Our target was HypA, a hydrogenase maturation factor from Actinomycetes. The site comprised its amino terminus, the helix that follows, and a helical stretch farther along the chain, where hydrophobic side chains lay beside acidic ones.

The target sequence was: MHELSLCEAIAGLVKTHAEGRHVEVVRVRIGALRQVVPDSLSFCWMLVRDAEDMPDAELELECVTAAVRCRACRRQSEITSAWSIWCPQCDSPDVEVMRGNEFLVTSLDVS

The starting design, an 81-residue minibinder facing the site with its second and third helices, was: GLNMPEAARLIARIRELVGKIRVIGQRPALNKEEFRDESDAHQQEFKDTVKRLLVVGGENADVRRAITEQIRELLEIIRNA

Modelled complex:
């Protein structure tokens, strides 16, 4: 359970980039391999935004799927489970994760 | 409606949970991963207790203030761990 820690990190980034302006929307991209429950993160954000004096800041989540590139067959494939980090085409475990570990604030709406 | 005795018990519980997490965070030679592992159950109970507190009295200003104070303390502990 790390949703409170993630929200603390989000709030820090938002305060830095907002430069004291009123924050309306925080957009966050989160990869499937981060093992975040979106509803739990949104609940924690509701608590954290009040504590950080951003009570109007709405959280918008973009959840992105995980993908691997196989070093054996050189194909890129989506993976549907964090349990199954291998090439679904040739069953090789020798893969590079191309996406799925994202955690970043992609944009802010301020006024 | 506000259930004052239950809200008071839940506020006392979240304060107690934050205290337990603070003690874990003060242990010498504890790294961030160990802190998270040792405090995880308390942090989960904190979230569950806050959810219940919001049901019984979430529109009450004193209840909201108590929740906000404990969230702030918990975030400071996490930041410094």
């Amino acid at each position: 359970m790390h949703e409170l820690s993630l929200c603390e990190a989000i709030a820090g980034l938002v305060k830095t980039h907002a430069e004291g302006r009123h924050v309306e929307v925080v957009r966050v991209r989160i990869g499937a391999l981060r093992q975040v429950v979106p509803d739990s993160l949104s609940f924690c954000w509701m608590l954290v935004r009040d504590a950080e004096d951003m009570p109007d800041a709405e959280l918008e989540l973009e959840c992105v799927t995980a993908a691997v590139r196989c070093r054996a067959c050189r194909r890129q494939s989506e993976i549907t489970s964090a349990w199954s980090i291998w090439c679904p085409q040739c069953d090789s475990p020798d893969v590079e994760v191309m996406r799925g570990n994202e955690f970043l604030v992609t944009s802010l709406d301020v006024s | 409606g506000l259930n004052m005795p239950e809200a008071a018990r839940l506020i006392a519980r979240i304060r107690e949970l934050v205290g337990k997490i603070r003690v874990i965070g003060q242990r010498p030679a504890l790294n961030k991963e160990e802190f998270r592992d040792e405090s995880d159950a308390h942090q989960q109970e904190f979230k569950d207790t806050v959810k219940r507190l919001l049901v019984v009295g979430g529109e009450n200003a004193d209840v909201r203030r108590a929740i906000t104070e404990q969230i702030r303390e918990l975030l400071e502990i996490i930041r410094n761990a």

Every structure and outcome here was computed, with no affinity measurement behind it. Each candidate was compared with the reference, meaning the best design up to that point.

The first candidate, p.Ile67Ala in helix 3, ranked far lower than the start. The binder's isoleucine had only grazed target Leu47, yet with alanine no reliable complex was predicted. So light a contact hardly explained the loss, though isoleucine may also have supported the binder's own fold.

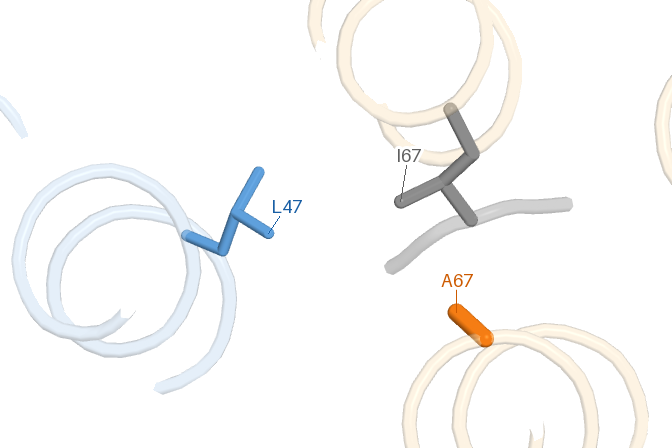
The p.Ile67Ala mutation beside target Leu47, with the old side chain gray, the new one orange and the target blue. The close-ups each come from a single predicted structure, whose polar contacts are dashed; the text goes by what most predictions agree on, which may be fewer bonds.

One turn along, p.Ile71Thr was computed to be strongly unfavorable. The isoleucine had rested against target Leu47 and Ala51, and threonine left the binder's placement uncertain. A smaller, polar side chain probably suited this hydrophobic patch poorly.

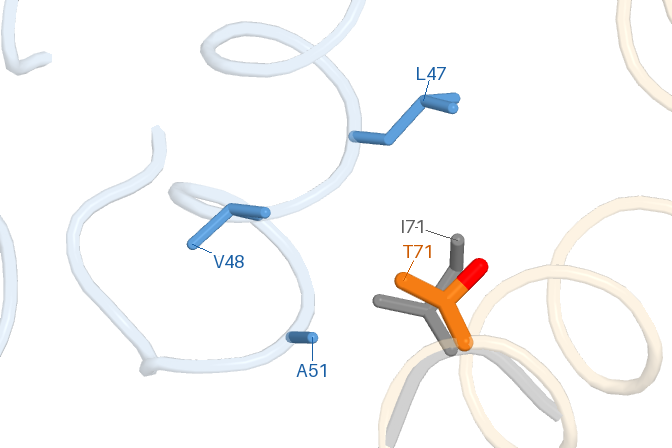
The p.Ile71Thr variant overlaid on the reference pose, near target Leu47, Val48 and Ala51.

With p.Thr68Val, the design ranked much lower. Threonine had lain against target Ala51, while valine gave no dependable pose. The two are similar in size, so the hydroxyl may have mattered, although the contacts did not show how.

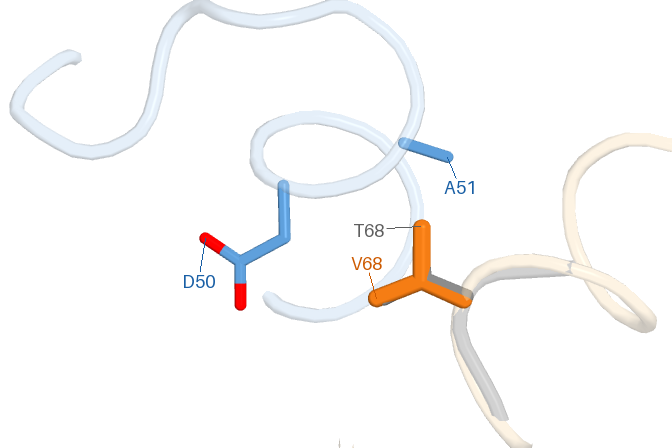
The p.Thr68Val variant overlaid on the reference pose, near target Asp50 and Ala51.

In helix 2, p.Gln44Phe also ranked far lower. Glutamine had just brushed target Met1, and the variant could not be placed with confidence. Perhaps a rigid aromatic ring was hard to accommodate at this edge.

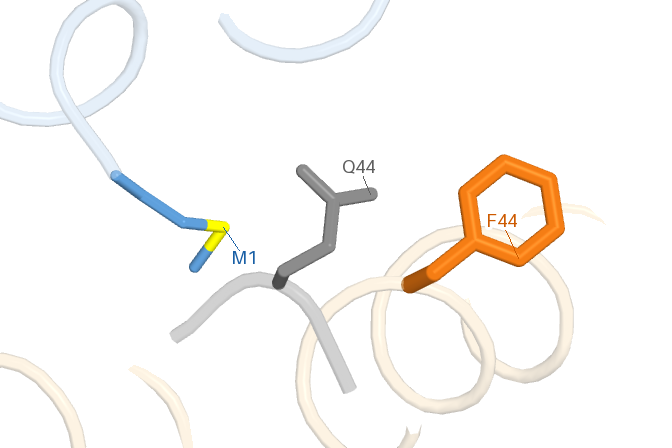
The p.Gln44Phe mutation beside target Met1.

The prediction for p.Val50Lys was sharply unfavorable. This helix 2 valine had nestled against target Leu47, and no convincing complex emerged with lysine. The likely cost was burying a charge against a nonpolar surface.

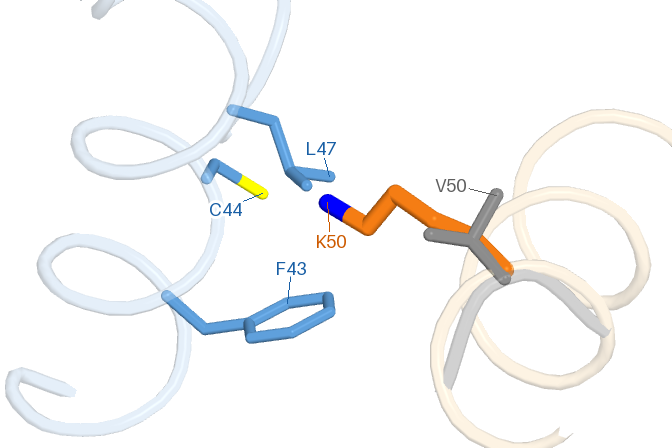
The p.Val50Lys variant overlaid on the reference pose, near target Phe43, Cys44 and Leu47.

Back in helix 3, p.Leu75Lys ranked far below the reference. Leucine had fitted among target Glu8, Val48 and Glu52. Lysine might seem a natural partner for glutamates, but its pose was unresolved, suggesting that this spot called for nonpolar contact with the valine and the glutamates' carbon chains.

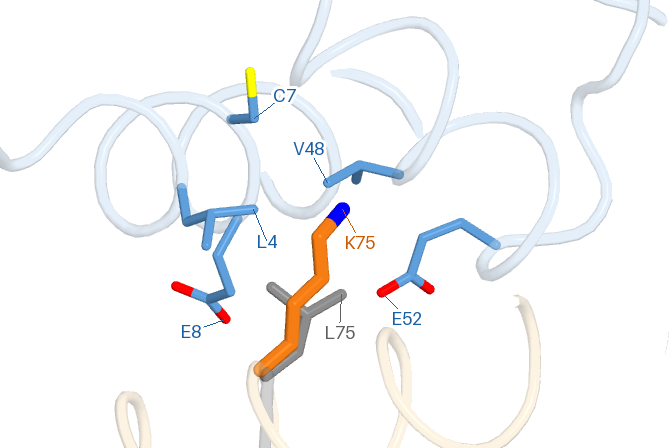
The p.Leu75Lys variant overlaid on the reference pose, near target Glu8, Val48 and Glu52.

The mutation p.Asp40Glu, in helix 2, was computed to be highly unfavorable. Aspartate had leaned on target Met1. Glutamate kept the charge and added just one carbon, yet gave no trustworthy arrangement, a result the contacts left unexplained.

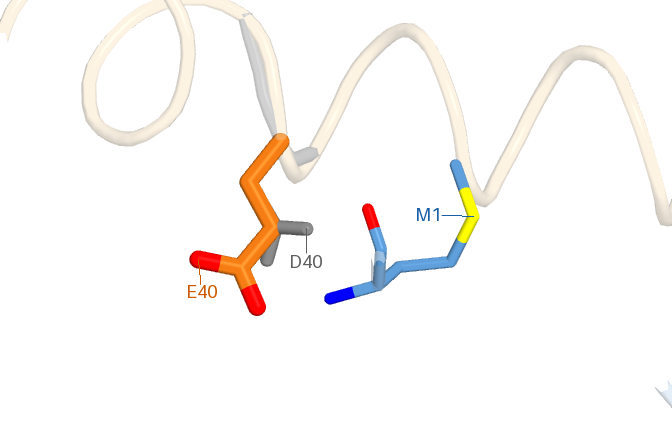
The p.Asp40Glu variant overlaid on the reference pose, near target Met1.

A turn earlier in that helix, p.Arg36Leu ranked far higher and became the reference. Arginine had made no lasting contact with the target, whereas leucine settled against target His2 and Ser5. A compact hydrophobic side chain plausibly covered the target's amino-terminal region better than a long, flexible, charged one.

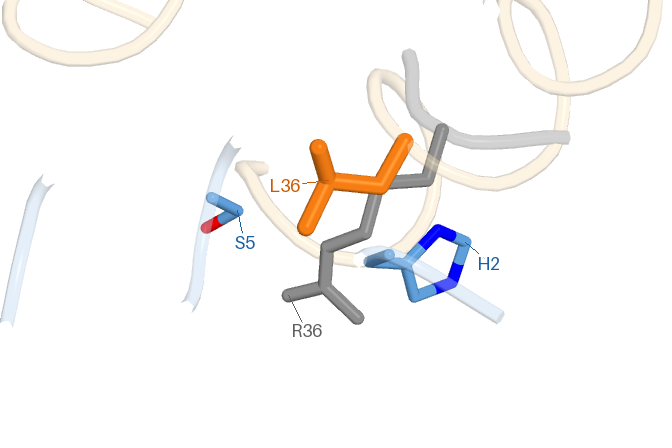
The p.Arg36Leu mutation beside target His2 and Ser5.

With binder Leu36 carried forward, p.Arg64Val ranked much lower. The helix 3 arginine had formed a salt bridge with target Asp50, and its replacement left the binding mode uncertain. Valine has neither the reach nor the charge for that pairing, which probably accounted for the drop.

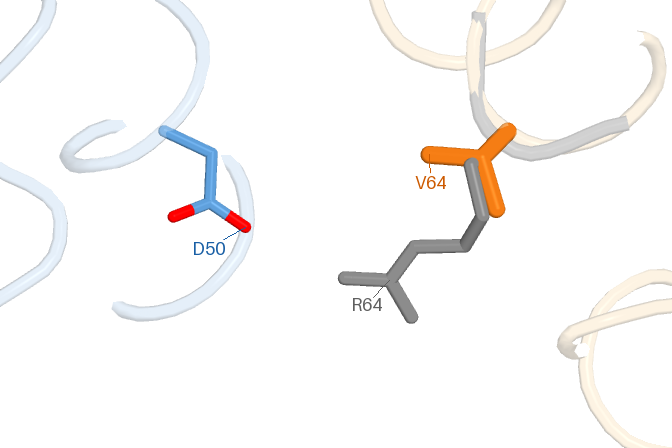
The p.Arg64Val mutation beside target Asp50.

Near the binder's carboxyl end, p.Arg79His was computed to be strongly unfavorable. Arginine had lain along target Glu8 and formed salt bridges with it and Glu52. Histidine, shorter and mostly neutral, yielded no reliable pose, possibly because this reference depended on those charge pairs.

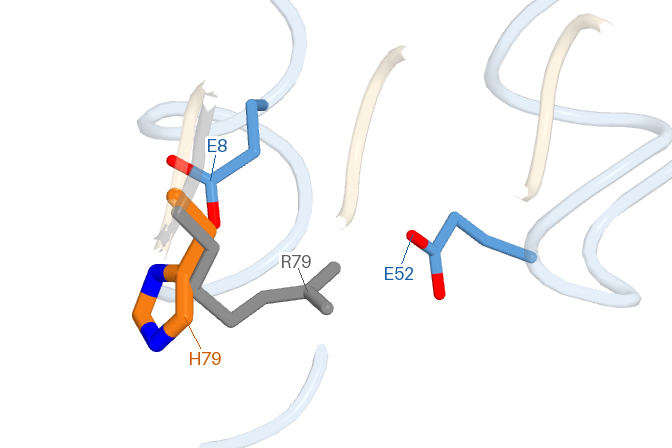
The p.Arg79His variant overlaid on the reference pose, near target Glu8 and Glu52.

The candidate carrying p.Leu36His ranked lower. Histidine made a hydrogen bond to target Ser5 in place of leucine's packing against His2 and Ser5. The polar link was apparently worth less than the nonpolar fit, and leucine stayed.

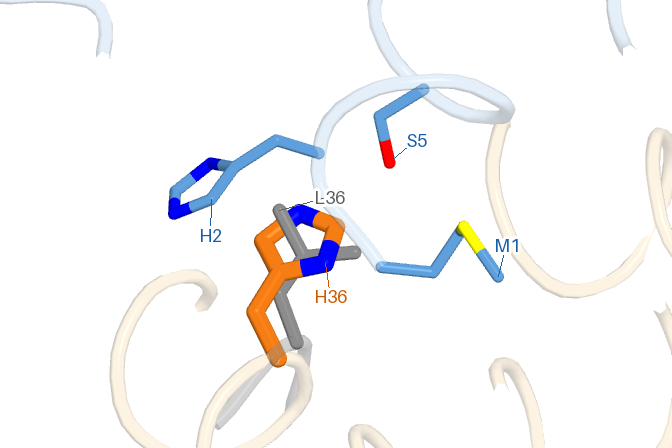
The p.Leu36His mutation beside target Met1, His2 and Ser5.

Tried again on the Leu36 reference, p.Thr68Val was computed to be unfavorable. Valine only skimmed target Ala51, where threonine had sat closely. Elsewhere, binder Leu36 gained a backbone hydrogen bond to target His2 but lost its packing with Ser5, and binder Arg79 no longer lay against target Glu8. The small swap seemed to have shifted the wider interface.

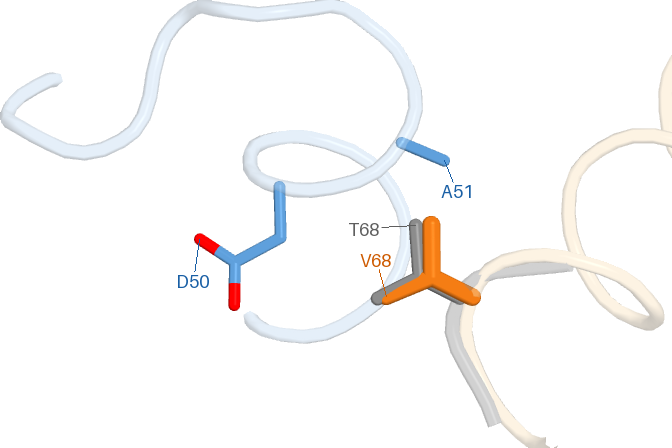
The p.Thr68Val mutation beside target Asp50 and Ala51.

In helix 2, p.Lys47Leu was computed to be favorable and joined Leu36 in the reference. Lysine had formed a salt bridge with target Glu3, hydrogen-bonded to Ser40 and touched Cys44. Leucine exchanged these for packing against target Leu4, while binder Asp37 gained a hydrogen bond to target His2. Polar partners must shed water to pair, so hydrophobic contact may have been the better bargain here.

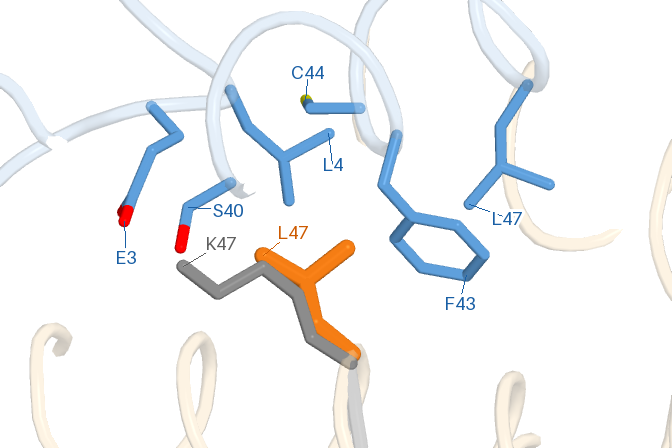
The p.Lys47Leu mutation among target Glu3, Leu4, Ser40 and Cys44.

Against that reference, p.Leu75Trp ranked far lower. Leucine had still occupied the space between target Glu8, Val48 and Glu52, and tryptophan produced no credible complex. Taken with the lysine result, this suggested a need for moderate size as well as nonpolar character.

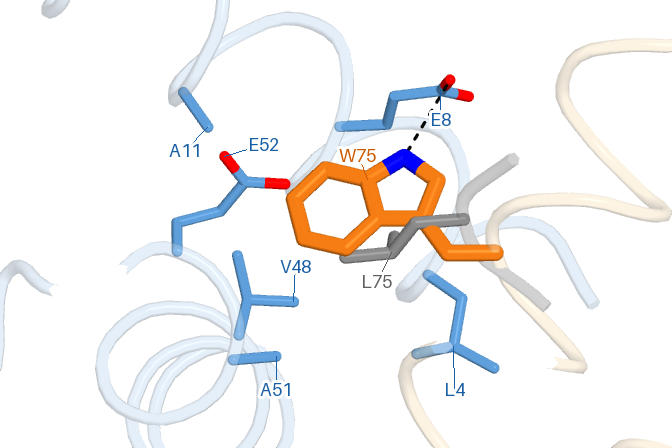
The p.Leu75Trp mutation among target Leu4, Glu8, Val48 and Glu52.

The ranking was essentially unchanged by p.Asp40Gln, so aspartate stayed. Glutamine preserved the hydrogen bond and packing with target His2 and added a hydrogen bond to the backbone of Met1, but binder Gln44 lost its bond to target Glu3. Gain and loss may have cancelled. Since glutamine is as long as glutamate, the earlier result here more likely reflected charge or the different background than length alone.

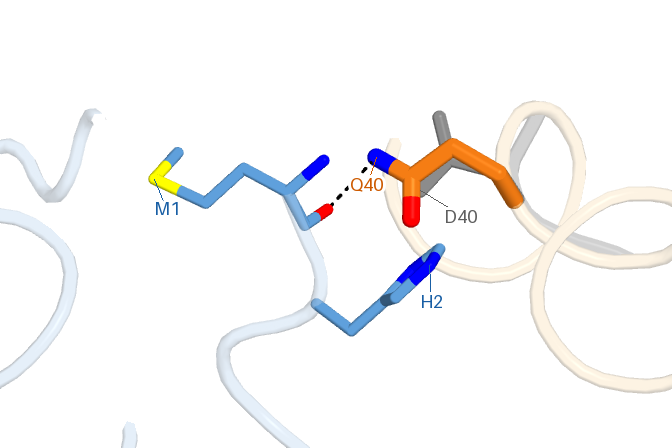
The p.Asp40Gln mutation beside target Met1 and His2.

When p.Arg79His was repeated, it ranked about level with the reference and was not kept. Histidine hydrogen-bonded to target Glu8, replacing arginine's packing there and its salt bridges to Glu8 and Glu52. Only binder Leu47 distinguished this candidate from the earlier attempt, so that leucine may have made the interface less reliant on those bridges.

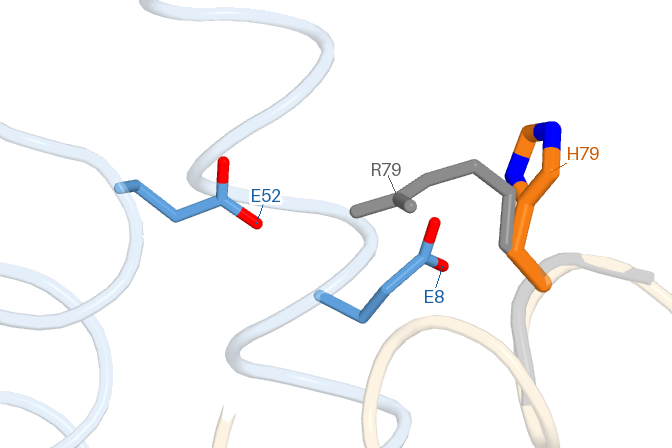
The p.Arg79His mutation beside target Glu8 and Glu52.

The computed effect of p.Leu47Asp was severely unfavorable. The binder's leucine had pressed against target Leu4, and aspartate left no well-defined pose. A negative charge near that hydrophobic residue and target Glu3 was probably a worse match than either leucine or lysine.

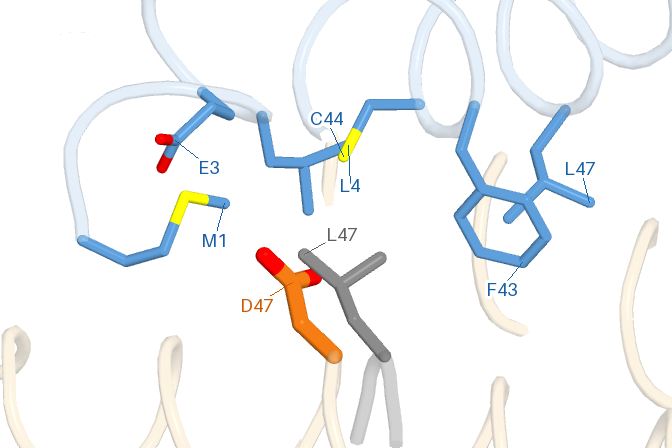
The p.Leu47Asp mutation among target Glu3, Leu4, Phe43 and Cys44.

With p.Gln44Glu, the ranking held about steady, and the reference stood. Glutamine had by now been hydrogen-bonding to target Glu3 and the backbone of Met1, while glutamate merely brushed Met1. Those bonds apparently contributed little, so bulk or the earlier background may have been phenylalanine's problem.

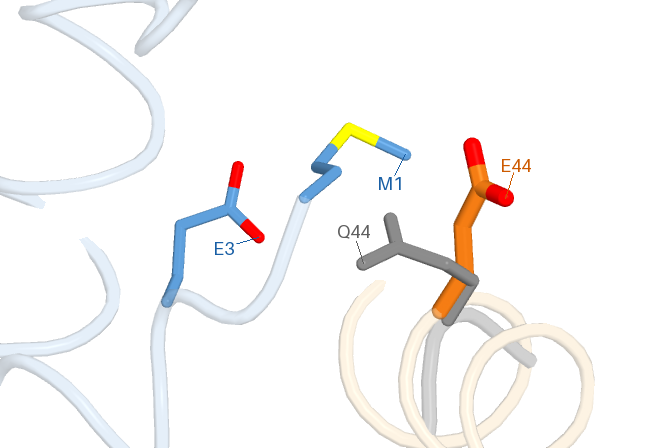
The p.Gln44Glu mutation beside target Met1 and Glu3.

Also in helix 2, p.Asp37Gln was computed to be roughly neutral and was not retained. Aspartate's hydrogen bond to target His2 gave way to a glancing touch. That bond therefore seemed dispensable, and unlikely to explain the gain from p.Lys47Leu.

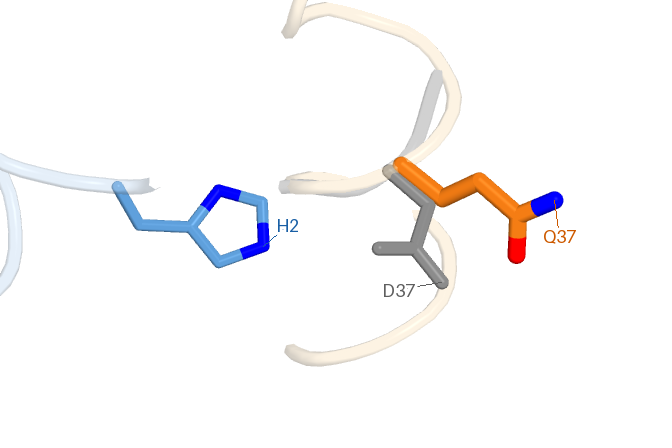
The p.Asp37Gln mutation beside target His2.

The best design overall was p.Arg36Leu + p.Lys47Leu, which ranked far higher than the start and had a confidently predicted interface.

Its sequence was: GLNMPEAARLIARIRELVGKIRVIGQRPALNKEEFLDESDAHQQEFLDTVKRLLVVGGENADVRRAITEQIRELLEIIRNA

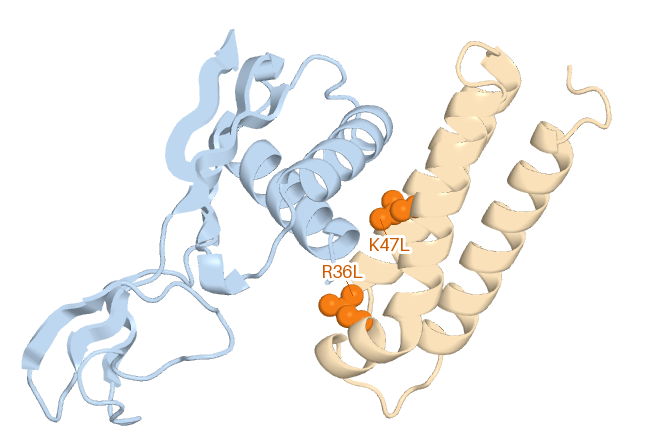
The whole final complex, with the target pale blue, the binder pale orange and the side chains from p.Arg36Leu + p.Lys47Leu as orange spheres.

So what did this target want from a binder? Above all, the predictions favored medium-sized aliphatic side chains. In helix 2, binder Leu36 covered target His2 and Ser5, binder Leu47 met target Leu4, and binder Val50 met the target's own Leu47. In helix 3, binder Ile71 and Leu75 covered the surface around target Val48 and Ala51, and Ile67 and Thr68 were best left alone. Other contacts, including binder Leu54 with target Phe43 and binder Arg72 with target Asp53, went untested.

Around that center, the predictions favored arginine facing acidic residues: binder Arg64 at target Asp50 and, depending on the background, binder Arg79 at target Glu8 and Glu52. Binder positions 37, 40 and 44 each accepted another polar side chain once both new leucines were present, though without gain. The predictions argued against putting charges at binder positions 47, 50 or 75, placing bulky aromatics at 44 or 75, and shrinking the isoleucines at 67 or 71.